Scientist: How does a minibinder hold a site that combines an exposed strand edge, greasy side chains and a helix carrying both charges? The target is a bacterial GCN5-related N-acetyltransferase.

Target sequence: MLPTIRKATTGDISQIVDFQMNMALETERLELNRDILTAGVTNVLTGDRGASYYMAEIEGTLAGMLMITLEWSDWRNGWVWWIQSVYTRPEFRGKGLYKMLYSHIVNLAEKSEEVSGIRLYVDKTNTSAQKVYKTLGMNGDHYLVYEWMKG

Starting binder: GTVETFNGMAPVPLKDGAKARLLLKETDDARKTATILLSIEEDGEVLSYMITLPAEAAAEVVKAQRSGGKDPKGLAVLEAVVAEIRRRAQ

The two are predicted to dock like this:
Amino acid sequence: MLPTIRKATTGDISQIVDFQMNMALETERLELNRDILTAGVTNVLTGDRGASYYMAEIEGTLAGMLMITLEWSDWRNGWVWWIQSVYTRPEFRGKGLYKMLYSHIVNLAEKSEEVSGIRLYVDKTNTSAQKVYKTLGMNGDHYLVYEWMKG
Amino acid sequence: GTVETFNGMAPVPLKDGAKARLLLKETDDARKTATILLSIEEDGEVLSYMITLPAEAAAEVVKAQRSGGKDPKGLAVLEAVVAEIRRRAQ
């Protein structure tokens, strides 16, 4: 099978959960609660949570994913799509999956007149991802992200 | 390799009613090939496929994209690439 980008289906739930568990462990040294995560992923795929997952397949194996979430922009009278949870399995890194996933999302956003743009967070230390996004035309100069997490 | 994107361009209509759009091209000068990411929209579903082509074929796909399908040779090569993608995806 050719390398392919597609929207996730409910058949992808366990693999999405695995990817999220692996990403959190790798990037944050955090072991997510699998039961809570599985419920959350299921709710995205079976309900209206304003979110979607997209899968990269290579040679019959799911190689990576990203998640889209929605922000309403009253200034633009349109949606801004947030790219989140970008993950590539280690054995498939260096094959351009970020570029494929991102380009697929841009294509979908350009198709929709209701979508005004795309945003994402990138770890300050992930210079390779930053270079890819700059090559693809994204601008990282406008904002800093601050967060307060309930806990 | 050189990376080229094709943002802002309309999908190219295909003979069977599907639409194709070239999203990305990365050239490998040493191998005289290019790897492209091609979107195919059919029955409301959009999928993107990565395929490596001889550089000359990839150039014709670019012509198809830039001309909106009005370059006859470019369109013919694009149609052949889509057919090959479909055969390999089956």

Colleague: The binder pairs a strand with that edge and lays its sheet against the helix. All structures and binding effects here are inferred by computation, not observed. Each candidate is compared with the best design so far, the reference. Replacements are in the binder, and the residues they touch are the target's.

Scientist: Take L to A at position 47 and M to I at position 50, on the pairing strand. L47 touches target R6, and M50 touches P3 and M100.

Colleague: The pair is predicted to be damaging. I50 keeps those contacts, but A47 only grazes the target, and binder S48 stops packing against I5. Thinner packing may be the cost.

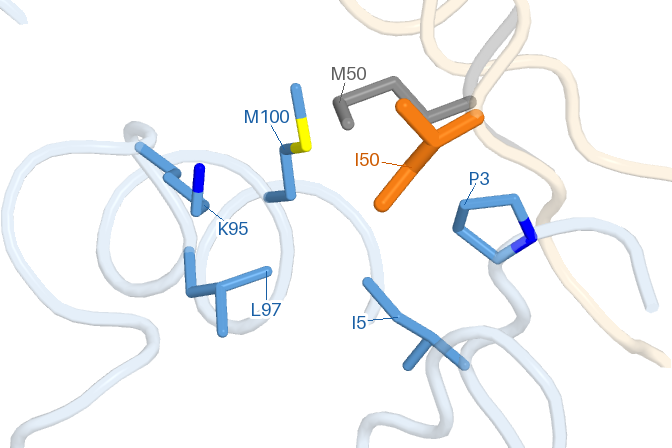
M to I at position 50 near P3 and M100, with the old side chain gray, the new orange and target residues blue. The close-ups each come from a single predicted structure, whose polar contacts are dashed; the text follows the consensus of the predictions, so the two can differ.

Scientist: What about V to E at position 3, where the first strand just brushes target K99?

Colleague: That is superior by the score and becomes the reference. E3 forms a salt bridge with K99, taking over from binder E26, while binder L24 gains contact with S103. A better-placed negative charge probably helps.

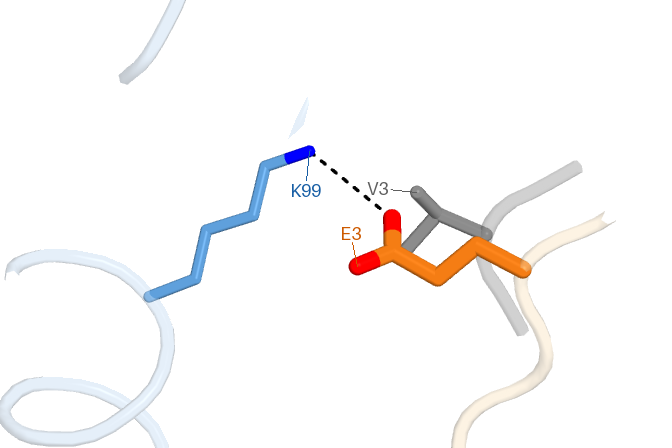
V to E at position 3, beside target K99.

Scientist: Consider S to I at position 48, I to L at 85 and R to Q at 88. S48 hydrogen-bonds to target H104 and the I5 backbone; the others, on a helix, touch L2.

Colleague: This is far inferior by the score, and no reliable binding arrangement emerges. Isoleucine lacks serine's hydroxyl and may crowd the strand pairing, though its effect is not isolated.

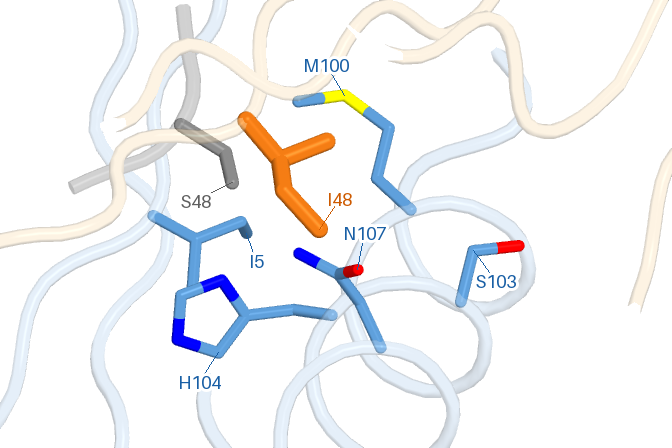
S to I at position 48, near target I5 and H104.

Scientist: And R to L at position 21, L to M at 37 and E to Q at 41? R21 bonds to target N107 and E110, L37 touches M100, and E41 pairs with K111.

Colleague: Together they are predicted to be severely damaging. M37 additionally reaches S103 and H104, but both salt bridges and the hydrogen bond disappear, which probably outweighs that packing.

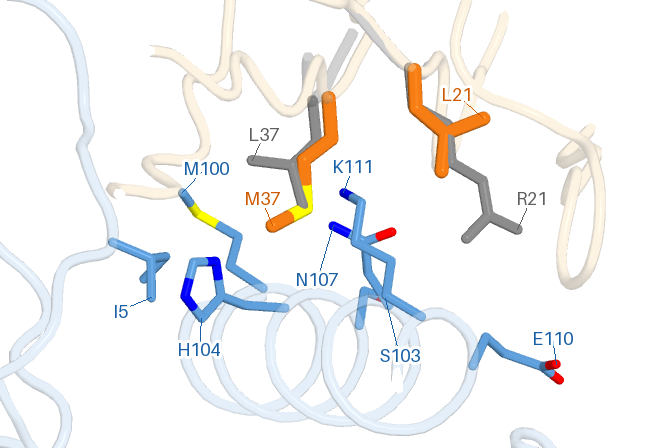
L to M at position 37 and R to L at 21, near target M100, N107 and E110.

Scientist: How about I to Q at position 51 with R to V at 88? Both original residues rest against target L2.

Colleague: By the score, that candidate is far inferior. Q51 still touches L2, but binder V88 and I85 do not, likely leaving this leucine poorly covered.

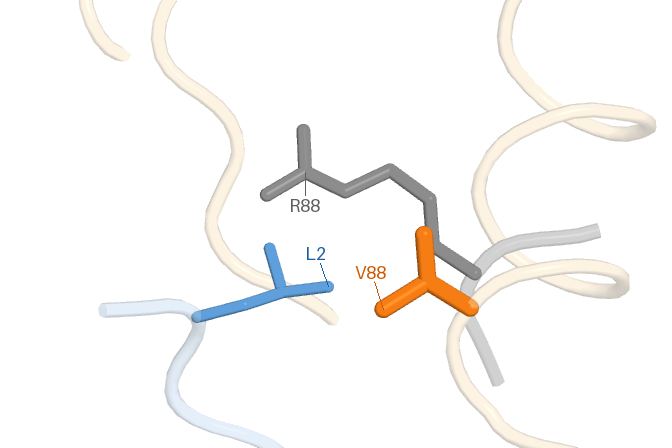
R to V at position 88, with target L2.

Scientist: Take R to A at position 21, S to Y at 39 and E to D at 41. The originals bond to target N107, E110 and K111.

Colleague: The set is predicted to be very damaging, and the binder's placement becomes uncertain. Removing arginine while putting a bulky ring beside N107 may disrupt the polar network.

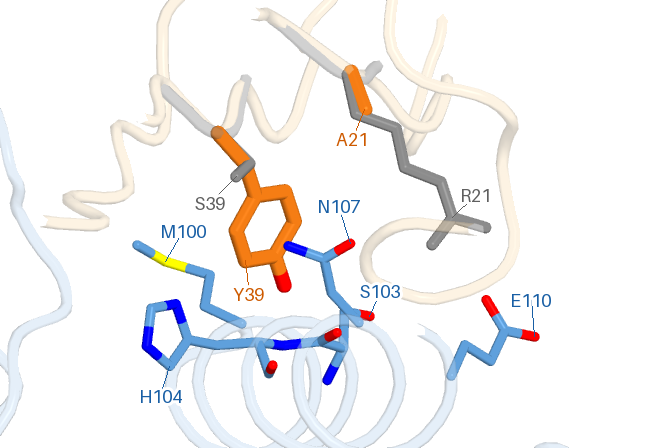
R to A at position 21 and S to Y at 39, overlaid on the reference pose near target N107 and E110.

Scientist: What of G to R at position 8, L to Q at 24 and I to Y at 85? G8's backbone bonds to target E110, L24 touches K99 and S103, and I85 touches L2.

Colleague: It is greatly inferior by the score. Without a dependable modelled complex, contacts cannot say why.

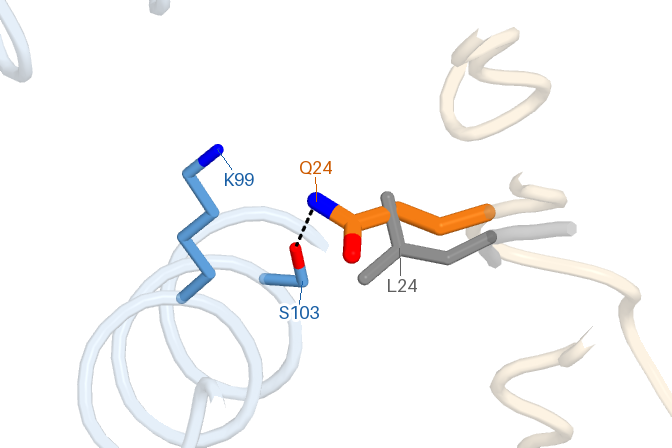
L to Q at position 24, near target K99 and S103.

Scientist: And Y to H at position 49, which lies against target T4?

Colleague: That is predicted to be tolerated, with essentially no change, so the reference keeps tyrosine. Histidine retains the packing and adds a hydrogen bond to T4; either ring seems adequate.

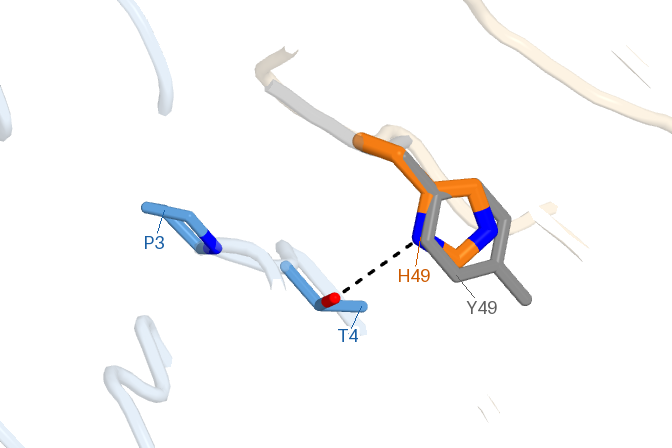
Y to H at position 49, beside target P3 and T4.

Scientist: Consider N to R at position 7, L to A at 24 and E to D at 41. Loop residue N7 skims target V106 and E110, L24 touches K99 and S103, and E41 pairs with K111.

Colleague: The combination is predicted to be advantageous, and all three carry forward. R7 lies against V106 and bridges to E110, A24 loses steady contact, and D41 keeps the K111 bridge. Which replacement helps is unresolved.

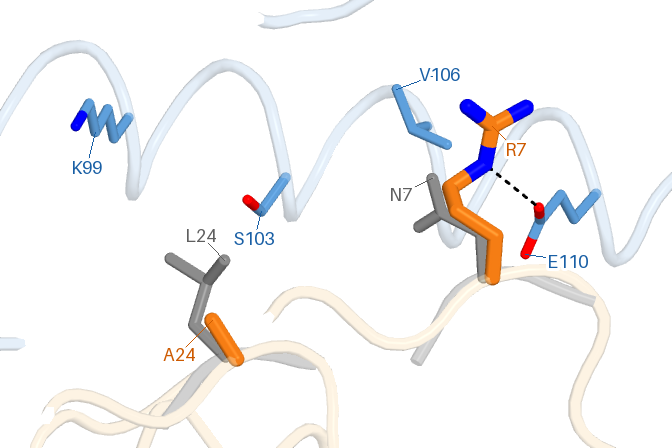
N to R at position 7 and L to A at 24, with target K99, S103, V106 and E110.

Scientist: What about L to I at position 37 and L to K at 47? L37 touches target M100, while L47 now touches T4 and R6.

Colleague: Superior by the score, this becomes the reference. I37 covers K99 as well as M100, K47 stays against R6, and binder I51 leaves L2. Broader packing at 37 may contribute, as may lysine's greater comfort in water.

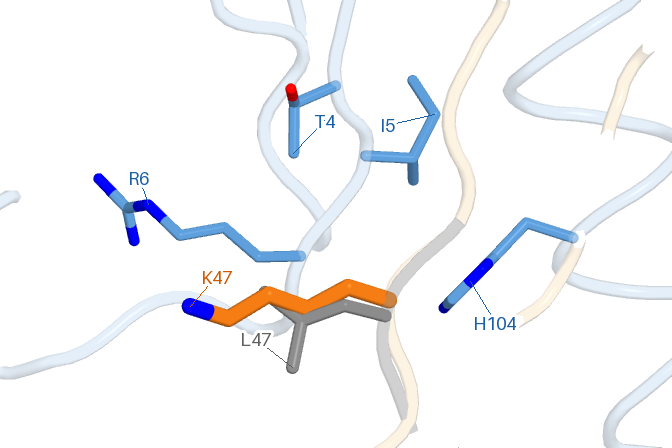
L to K at position 47, near target T4 and R6.

Scientist: Then R to E at position 21 and M to W at 50? R21 bonds to target N107 and E110; M50 sits against P3 and M100.

Colleague: They are predicted to be strongly damaging. W50 adds contacts with K95, G96 and L97, and E21 pairs with K111. However, R21's bonds vanish, binder G8 loses E110, and binder D41 loses K111. Extra bulk apparently cannot compensate for the disturbed polar network.

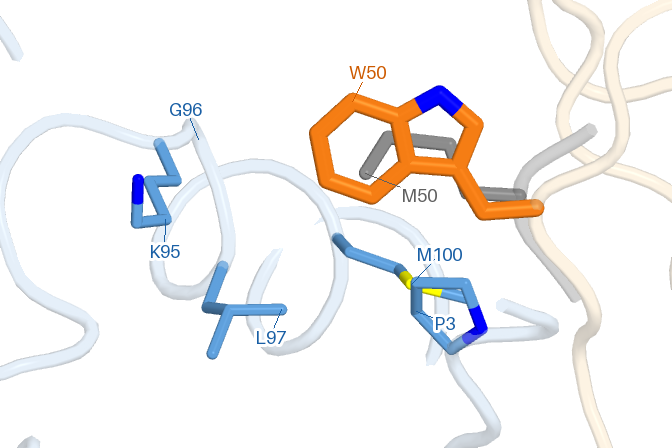
M to W at position 50, among target P3, K95, G96, L97 and M100.

Scientist: How does I to H at position 37 fare? The isoleucine touches target K99 and M100.

Colleague: It is inferior by the score. Histidine keeps only M100, suggesting that an aliphatic side chain suits this patch better than a polar ring.

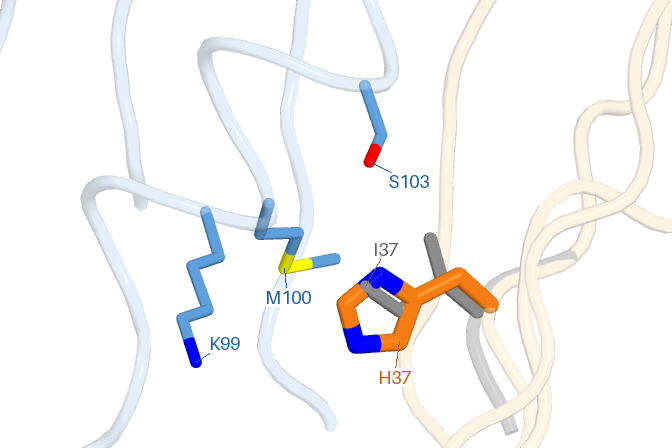
I to H at position 37, near target K99 and M100.

Scientist: Take G to Y at position 8, R to V at 88 and A to W at 89. G8 bonds to target E110, R88 touches L2, and A89 scarcely reaches L2.

Colleague: These are predicted to be damaging. Y8 keeps the backbone bond and adds packing, V88 touches L2, and W89 covers L2 and T4. The contacts do not explain the loss.

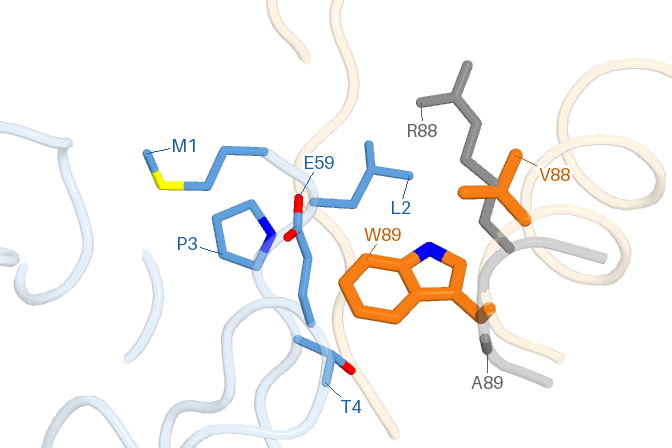
A to W at position 89 and R to V at 88, near target L2 and T4.

Scientist: And R to Q at position 7, R to M at 21 and I to L at 85? R7 now touches just target V106, R21 bonds to N107 and E110, and I85 touches L2.

Colleague: The candidate is inferior by the score. Q7 shifts to E110, M21 cannot reproduce arginine's bonds, and L85 hardly meets L2. Either of those losses could be responsible.

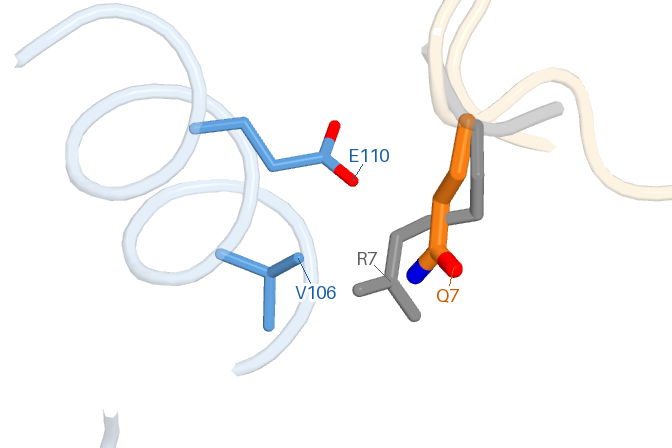
R to Q at position 7, with target V106 and E110.

Scientist: What of K to F at position 47 and M to T at 50? The originals touch target R6, and P3 and M100, respectively.

Colleague: That pair is predicted to be highly damaging. The same contacts persist, so the cause is unclear. Threonine, like isoleucine earlier, branches near the backbone and may fill methionine's space poorly.

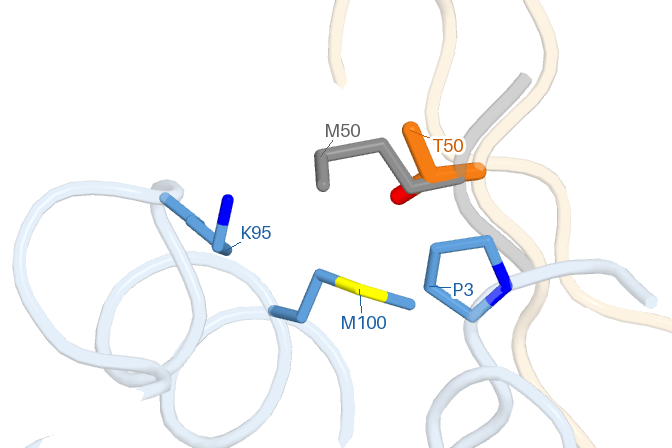
M to T at position 50, near target P3 and M100.

Scientist: And R to N at position 7, where arginine rests on target V106?

Colleague: The reversal is predicted to be tolerated, about level with the reference, which keeps R7. Asparagine only brushes V106 and E110, so arginine's contact seems dispensable here.

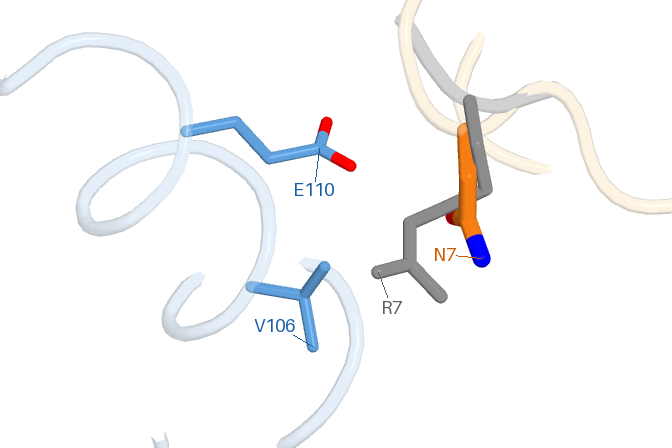
R to N at position 7, beside target V106 and E110.

Scientist: Which design comes out best overall?

Colleague: The one carrying E3, R7, A24, I37, D41 and K47. It is far superior to the start by the score, with a confidently predicted interface.

Its sequence: GTEETFRGMAPVPLKDGAKARLLAKETDDARKTATIILSIDEDGEVKSYMITLPAEAAAEVVKAQRSGGKDPKGLAVLEAVVAEIRRRAQ

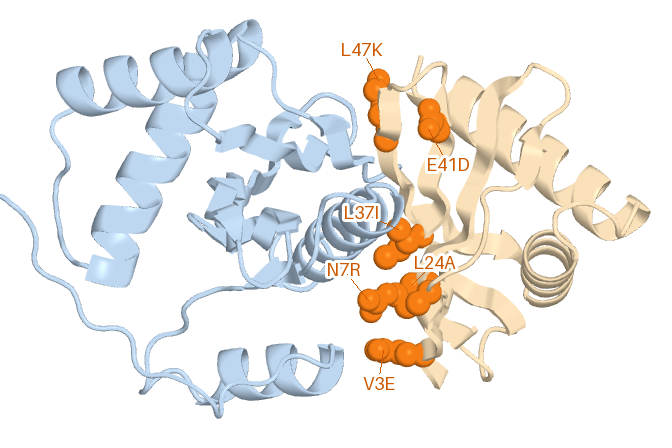
The whole final complex, with the target pale blue, the binder pale orange and side chains that differ from the start as orange spheres.

Scientist: So what does this target want from a binder?

Colleague: The predictions favor a strand whose backbone pairs with target P3 and I5, with small, polar serine at binder position 48, a ring at 49 and flexible methionine at 50. They also favor keeping binder I85 and R88 over target L2, and an aliphatic residue at 37 against target K99 and M100.

Along the target helix, they favor complementary polar groups: binder E3 for K99, an acid at 41 for K111, R21 for N107 and E110, and S39 for N107, with G8's backbone bonding to E110. Every candidate that replaces R21 or M50 fares worse, although always alongside other replacements. The predictions argue against trading those polar bonds for hydrophobic bulk, or adding large aromatics merely to touch more of the target.